# Side-chain swaps in a nanobody against a REP-associated tyrosine transposase

The target is a REP-associated tyrosine transposase from Cypionkella sp., or possibly one domain of it. The site combines a helical stretch, carrying both hydrophobic and charged side chains, with neighbouring loops.

Target sequence: MEQSPLTSVYFTVALRHAGDDLLVLELPRLRAAMQLTQGELAFVMPAWVVLPDHLHCIWQLPAGDADFTTRWRRIMRRFDVSLPKGPRRLAQIMGGERGIWAQDFLAEPIGSTGAMAQRMADLAQDPARHGLVEDAADWPFSSFARRGDLALA

Starting binder, a 120-residue nanobody: EVQLVESGGGLVQAGGSLRLSCAASGFTSSLTFMYWYRQAPGKEREWVAAIIFSSFTKYADSVKGRFTISRDNSKNTVYLQMNSLKPEDTAVYYCNVGILSASPGLNDYWGQGTQVTVSS

All structures and binding effects here, however plausible, are computed rather than measured. Numbering runs sequentially along each chain and follows no antibody scheme. Swaps are always in the binder, and each step is compared with the baseline, the best design up to that point.

## The three binding loops

Phe33 in CDR1 rests on the target's Leu27, Pro28 and Phe141, while Phe53 in CDR2 lies against target Pro140, Phe141 and Arg147. Does swapping Phe33 to Ile and Phe53 to Asp weaken binding?

Yes, predicted binding falls sharply, and the starting design remains the baseline. The variant cannot be placed reliably on the target. Removing two rings and bringing a charge near target Phe141 probably spoils hydrophobic packing, though neither swap can be blamed alone.

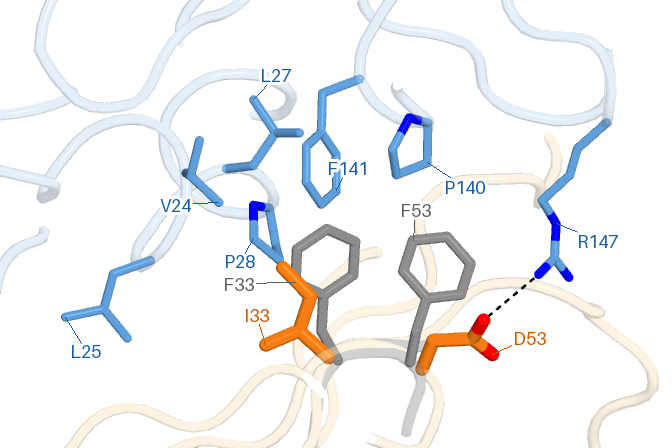
Phe33 to Ile and Phe53 to Asp, with old side chains gray, new ones orange and target residues, including Leu27, Pro28, Pro140 and Phe141, blue. These views use one predicted model apiece and draw its polar contacts as dashes; the text follows the consensus of the predictions, so the two can differ.

Leu100 in CDR3 touches the target's Leu27, Arg31 and Leu150. Does Leu100 to Phe weaken or strengthen the association?

It weakens the predicted association, so the leucine stays. No dependable bound arrangement emerges, leaving the new contacts unknown. A rigid ring may be too bulky for a space that accepts a branched aliphatic chain.

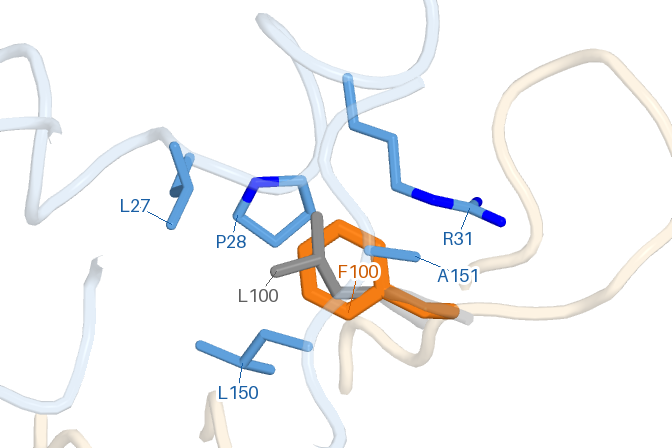
Leu100 to Phe, with target Leu27, Pro28, Arg31 and Leu150.

Gly98, also in CDR3, only grazes the target's Pro28. Does Gly98 to Leu undermine what the baseline already does well?

No, it builds on it, with a large predicted gain, and this variant becomes the baseline. Leu98 settles against target Pro28 and the binder shifts. Leu106 now meets target Pro28 and Arg29, and the Gly105 backbone hydrogen-bonds to target Gln35.

In exchange, hydrogen bonds from Tyr37 to target Arg29 and from the Ile99 backbone to target Arg31 disappear, and Leu100 leaves target Leu27. The leucine probably fills a gap left by glycine, and may also steady the loop.

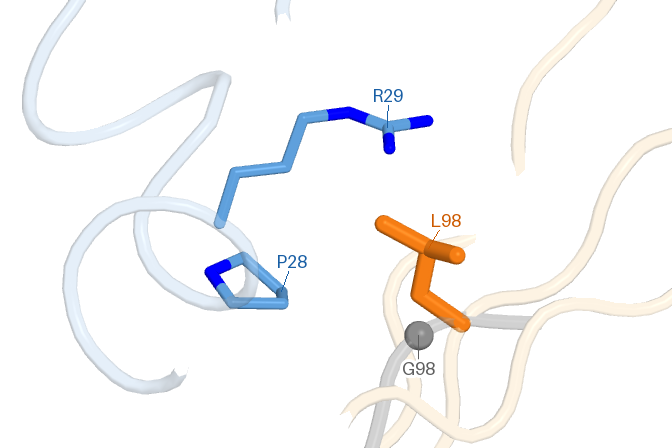
Gly98 to Leu, with target Pro28 and Arg29.

Phe53 still lies against the target's Pro140, Phe141 and Arg147, while Asn107 in CDR3 now has no lasting partner on the target. How would you characterise the impact of Phe53 to Leu with Asn107 to Asp on the bound state?

The modelled bound state is stabilised, and both swaps are carried forward. Leu53 keeps target Pro140 and Phe141 but gives up Arg147, and Asp107 makes no persistent contact. Leu98 also reaches target Arg29, while Gly105 loses its hydrogen bond to target Gln35. Leucine seems sufficient for the hydrophobic patch, and the added negative charge may suit an arginine-rich site, but their contributions cannot be separated.

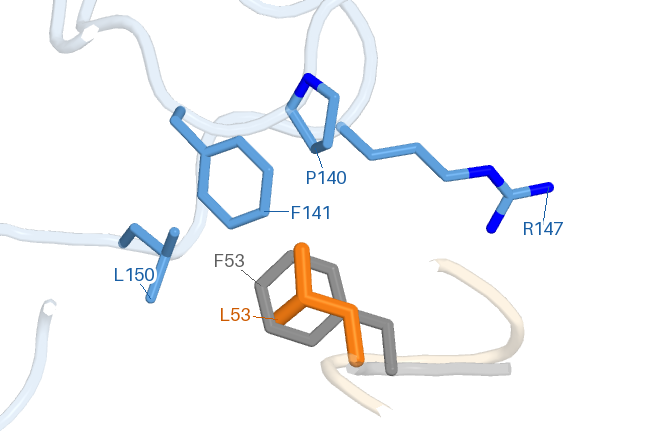
Phe53 to Leu, with target Pro140, Phe141, Arg147 and Leu150.

Leu98 sits on the target's Pro28 and Arg29, and Leu100 on its Pro28 and Arg31. Do Leu98 to Trp and Leu100 to Tyr together make the binder bind better?

No, it is predicted to bind far worse, and both leucines stay. Trp98 keeps only target Pro28, while Tyr100 touches target Arg31 and Leu150. Target Arg29 also loses its packing with Leu106 and its salt bridge with Asp108. The two large rings plausibly crowd CDR3 away from that arginine, although either could be mainly responsible.

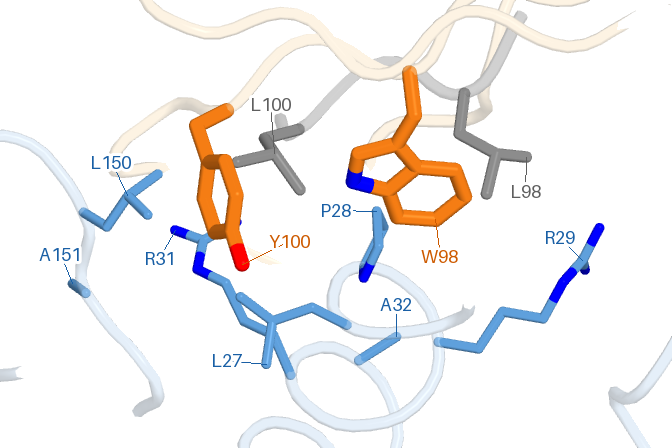
Leu98 to Trp and Leu100 to Tyr, with target Pro28, Arg29, Arg31 and Leu150.

## CDR2 and the hydrophobic patch

Ile52 in CDR2 nestles among the target's Val24, Leu25 and Phe141. Would you expect Ile52 to Leu to loosen the binder's hold?

No, the predicted hold tightens, and Leu52 joins the baseline. It touches the same target residues, so the contacts alone do not explain the gain. Moving the branch point one carbon farther from the backbone may allow a more comfortable fit.

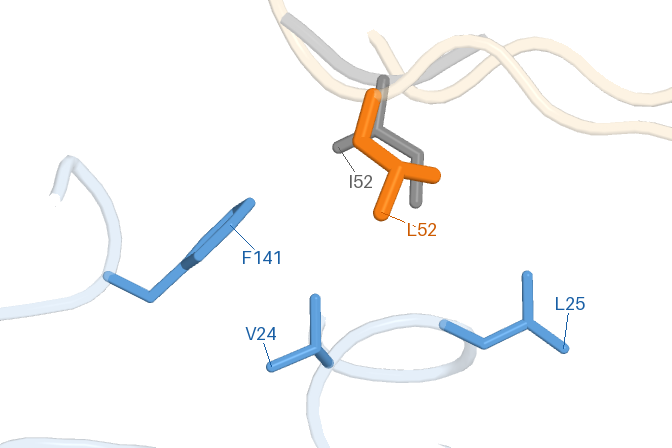
Ile52 to Leu, with target Val24, Leu25 and Phe141.

In this baseline, Phe56 of CDR2 leans on the target's Trp139 and Phe141. Does Phe56 to Tyr weaken binding?

No, computed binding looks essentially unaffected, and the baseline keeps phenylalanine. Tyr56 retains those partners and also touches target Val24. The shared ring probably does the work, with the hydroxyl adding little.

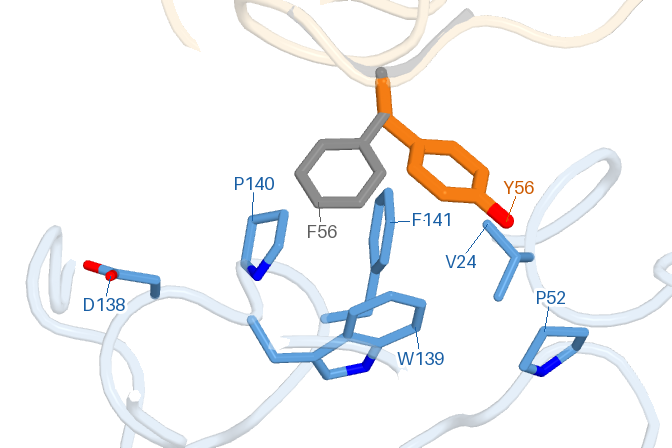
Phe56 to Tyr, with target Val24, Trp139 and Phe141.

## CDR1 and the far end of CDR3

Met34 in CDR1 makes no regular contact with the target, while Asp108 in CDR3 forms a salt bridge with target Arg29. Does combining Met34 to Phe with Asp108 to Glu weaken or strengthen the association?

It strengthens the predicted association, and both swaps are kept. Phe34 likewise has no regular target contact, and Glu108 preserves the salt bridge. Glutamate's extra reach might improve the geometry, or phenylalanine might firm up the nanobody's interior. The unchanged contacts cannot settle which matters.

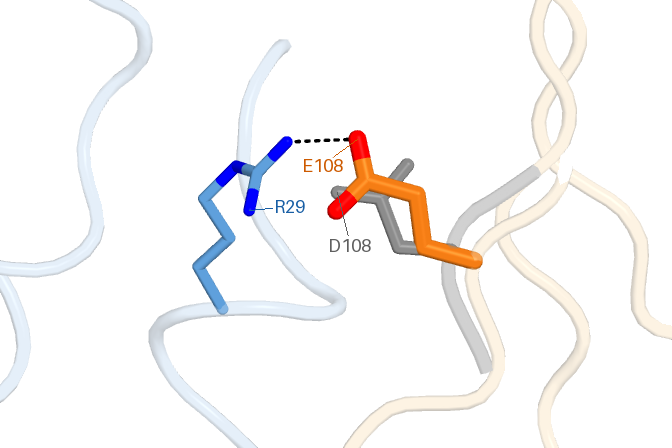
Asp108 to Glu, with target Arg29.

Ser30 in CDR1 brushes the target's Arg147 and Asp149, and Phe33 still covers its Leu27, Pro28 and Phe141. Do Ser30 to Thr and Phe33 to Arg undermine the baseline's fit?

Yes, they undermine it severely in the prediction, and neither is kept. The variant has no trustworthy placement on the target. Arginine is the likelier cause, since burying a charge against nonpolar residues is costly, but the threonine is not tested separately.

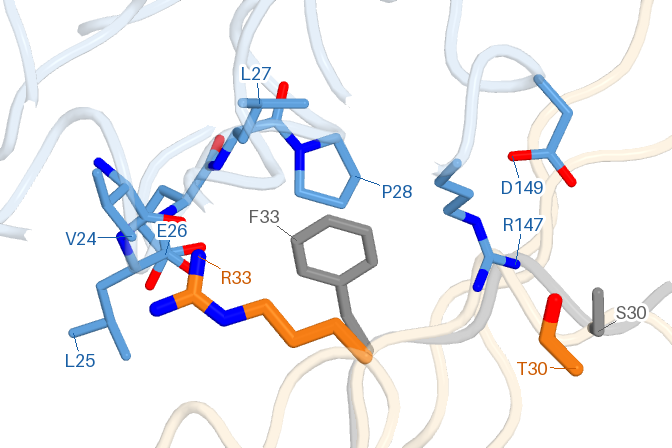
Ser30 to Thr and Phe33 to Arg, overlaid on the baseline's pose, with target Leu27, Pro28, Arg147 and Asp149.

Gly105 in CDR3 only skims the target's Arg31, Ala32 and Gln35. What does Gly105 to Gln do to the bound state?

The modelled bound state is about as stable as before, so glycine stays. Gln105 finds no consistent partner on the target, which suggests that its side chain mostly faces solvent.

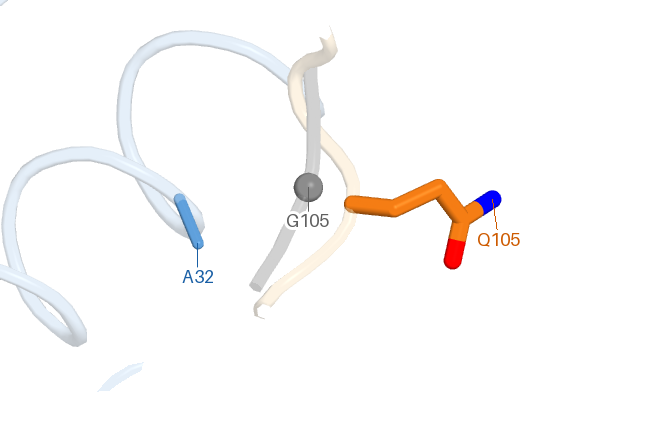
Gly105 to Gln, with target Ala32.

## CDR2 from end to end

Ala50 in CDR2 makes only glancing contact with the target's Leu25, while Leu53 rests on its Pro140 and Phe141. Do Ala50 to Ile and Leu53 to Thr improve binding?

No, predicted binding is much worse, and the baseline stands. Ile50 and Lys58 now press on target Leu25, but Tyr35 loses its packing there and Leu52 leaves target Val24. Thr53 has no stable target contact. Threonine may be too short and polar for the patch, and isoleucine may displace its neighbours. Either or both could account for the drop.

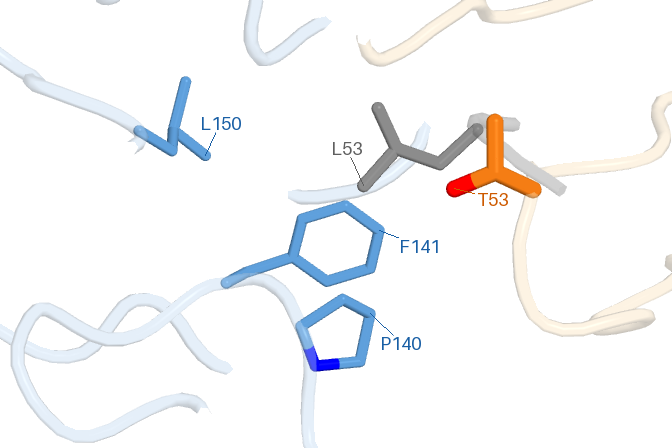
Leu53 to Thr, with target Pro140, Phe141 and Leu150.

Lys58 in CDR2 lies against the target's Asp21 and forms a salt bridge with it. Would you expect Lys58 to Arg to loosen the hold?

No, the computed hold is about the same, and lysine remains. Arg58 keeps the packing and the salt bridge, although Leu52 loses touch with target Val24. Either positive side chain appears to serve.

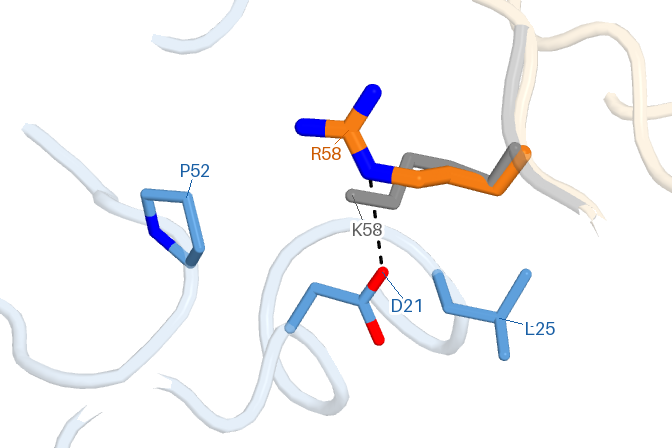
Lys58 to Arg, with target Asp21 and Leu25.

## Around the target's helical stretch

Gly105 remains in faint contact with the target's Arg31, Ala32 and Gln35. Does Gly105 to His weaken binding?

No, predicted binding hardly changes, and the swap is not kept. His105 just reaches target Leu36, and the binder's Pro104 now packs there too. As with glutamine, the position seems too peripheral for a side chain to matter much.

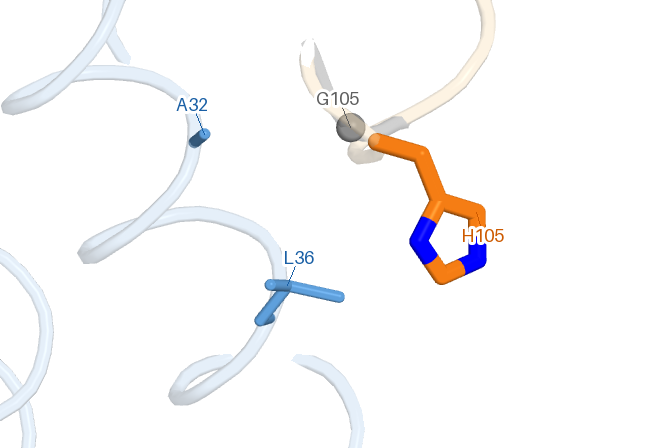
Gly105 to His, with target Ala32 and Leu36.

Leu98 covers the target's Pro28 and Arg29. Does Leu98 to Phe undermine what the baseline does well?

No, it keeps pace in the prediction, and leucine stays. Phe98 holds the same partners, while Leu106 gains contact with target Ala32. Both side chains probably fill the space that glycine leaves empty, so an aromatic ring here is not in itself a problem.

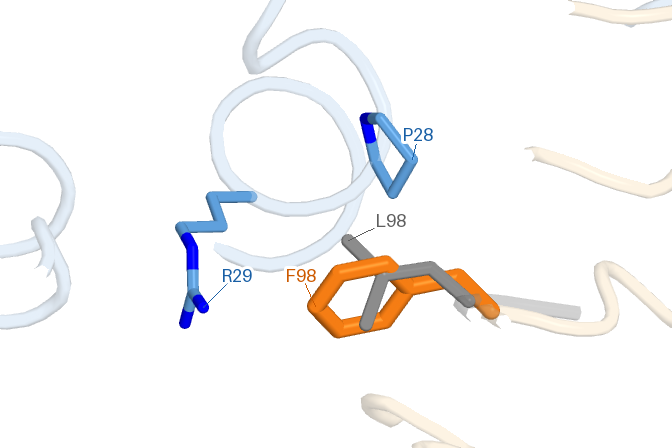
Leu98 to Phe, with target Pro28 and Arg29.

With Phe34 and Glu108 now in the baseline, Phe56 touches the target's Val24, Trp139 and Phe141. How does Phe56 to Tyr affect the bound state in this setting?

Its predicted stability is again essentially unaltered, and phenylalanine is retained. Tyr56 meets the same target residues, supporting the idea that the hydroxyl is tolerated but offers no advantage.

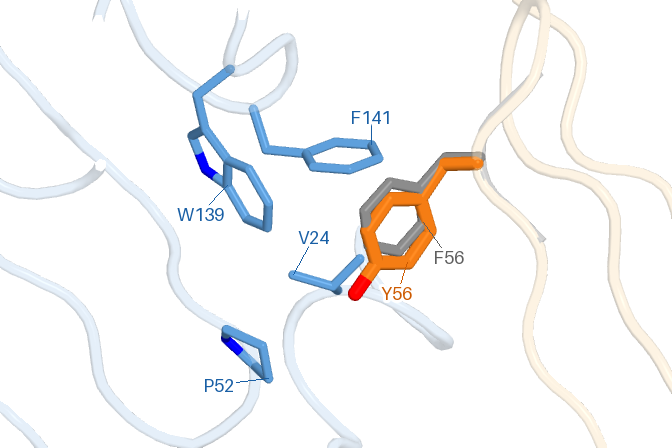
Phe56 to Tyr, with target Val24, Pro52, Trp139 and Phe141.

Leu100 rests against the target's Pro28 and Arg31. Does Leu100 to Val make the binder bind better?

No, predicted binding stays about the same, and the baseline is unchanged. Val100 keeps those partners and adds target Leu150. Set beside the phenylalanine and tyrosine variants, this suggests that the position accepts a smaller aliphatic chain more readily than a ring.

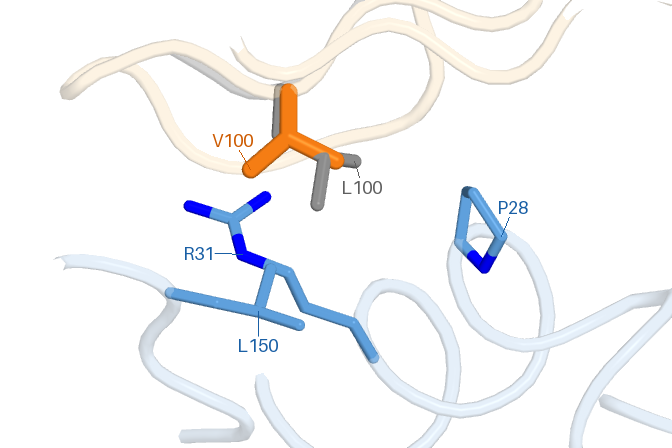
Leu100 to Val, with target Pro28, Arg31 and Leu150.

## The whole interface

The best design carries Met34 to Phe, Ile52 to Leu, Phe53 to Leu, Gly98 to Leu, Asn107 to Asp and Asp108 to Glu. It is predicted to bind far better than the start, and its interface is modelled with confidence.

Its sequence: EVQLVESGGGLVQAGGSLRLSCAASGFTSSLTFFYWYRQAPGKEREWVAAILLSSFTKYADSVKGRFTISRDNSKNTVYLQMNSLKPEDTAVYYCNVLILSASPGLDEYWGQGTQVTVSS

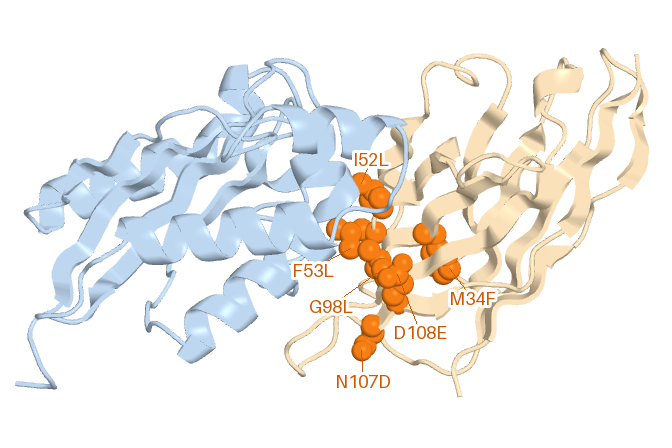
The final complex, with the target pale blue, the binder pale orange and side chains that differ from the start as orange spheres.

The predictions favor hydrophobic cover around the target's Pro28 and Phe141. Binder Phe33 spans both, with Leu98, Leu100 and Leu106 around the proline and Leu52, Leu53 and Phe56 around the target's ring. The clearest single gains come from leucine in place of glycine at 98 and of isoleucine at 52. Phenylalanine at 98, valine at 100 and tyrosine at 56 do about as well as the retained residues.

Polar contacts frame this core. The favored designs pair lysine or arginine at 58 with target Asp21, and an acidic residue at 108 with target Arg29. Tyr35 hydrogen-bonds to the backbone of target Leu25, and the Ser101 backbone to target Arg31, though neither binder position is tested by a swap. Position 105 offers little to gain with the residues tried.

The predictions argue against phenylalanine at 100. With less certainty, because the swaps come in pairs, they also discourage replacing Phe33, putting a short polar or charged residue at 53, enlarging Ala50, and placing large rings at 98 and 100 together.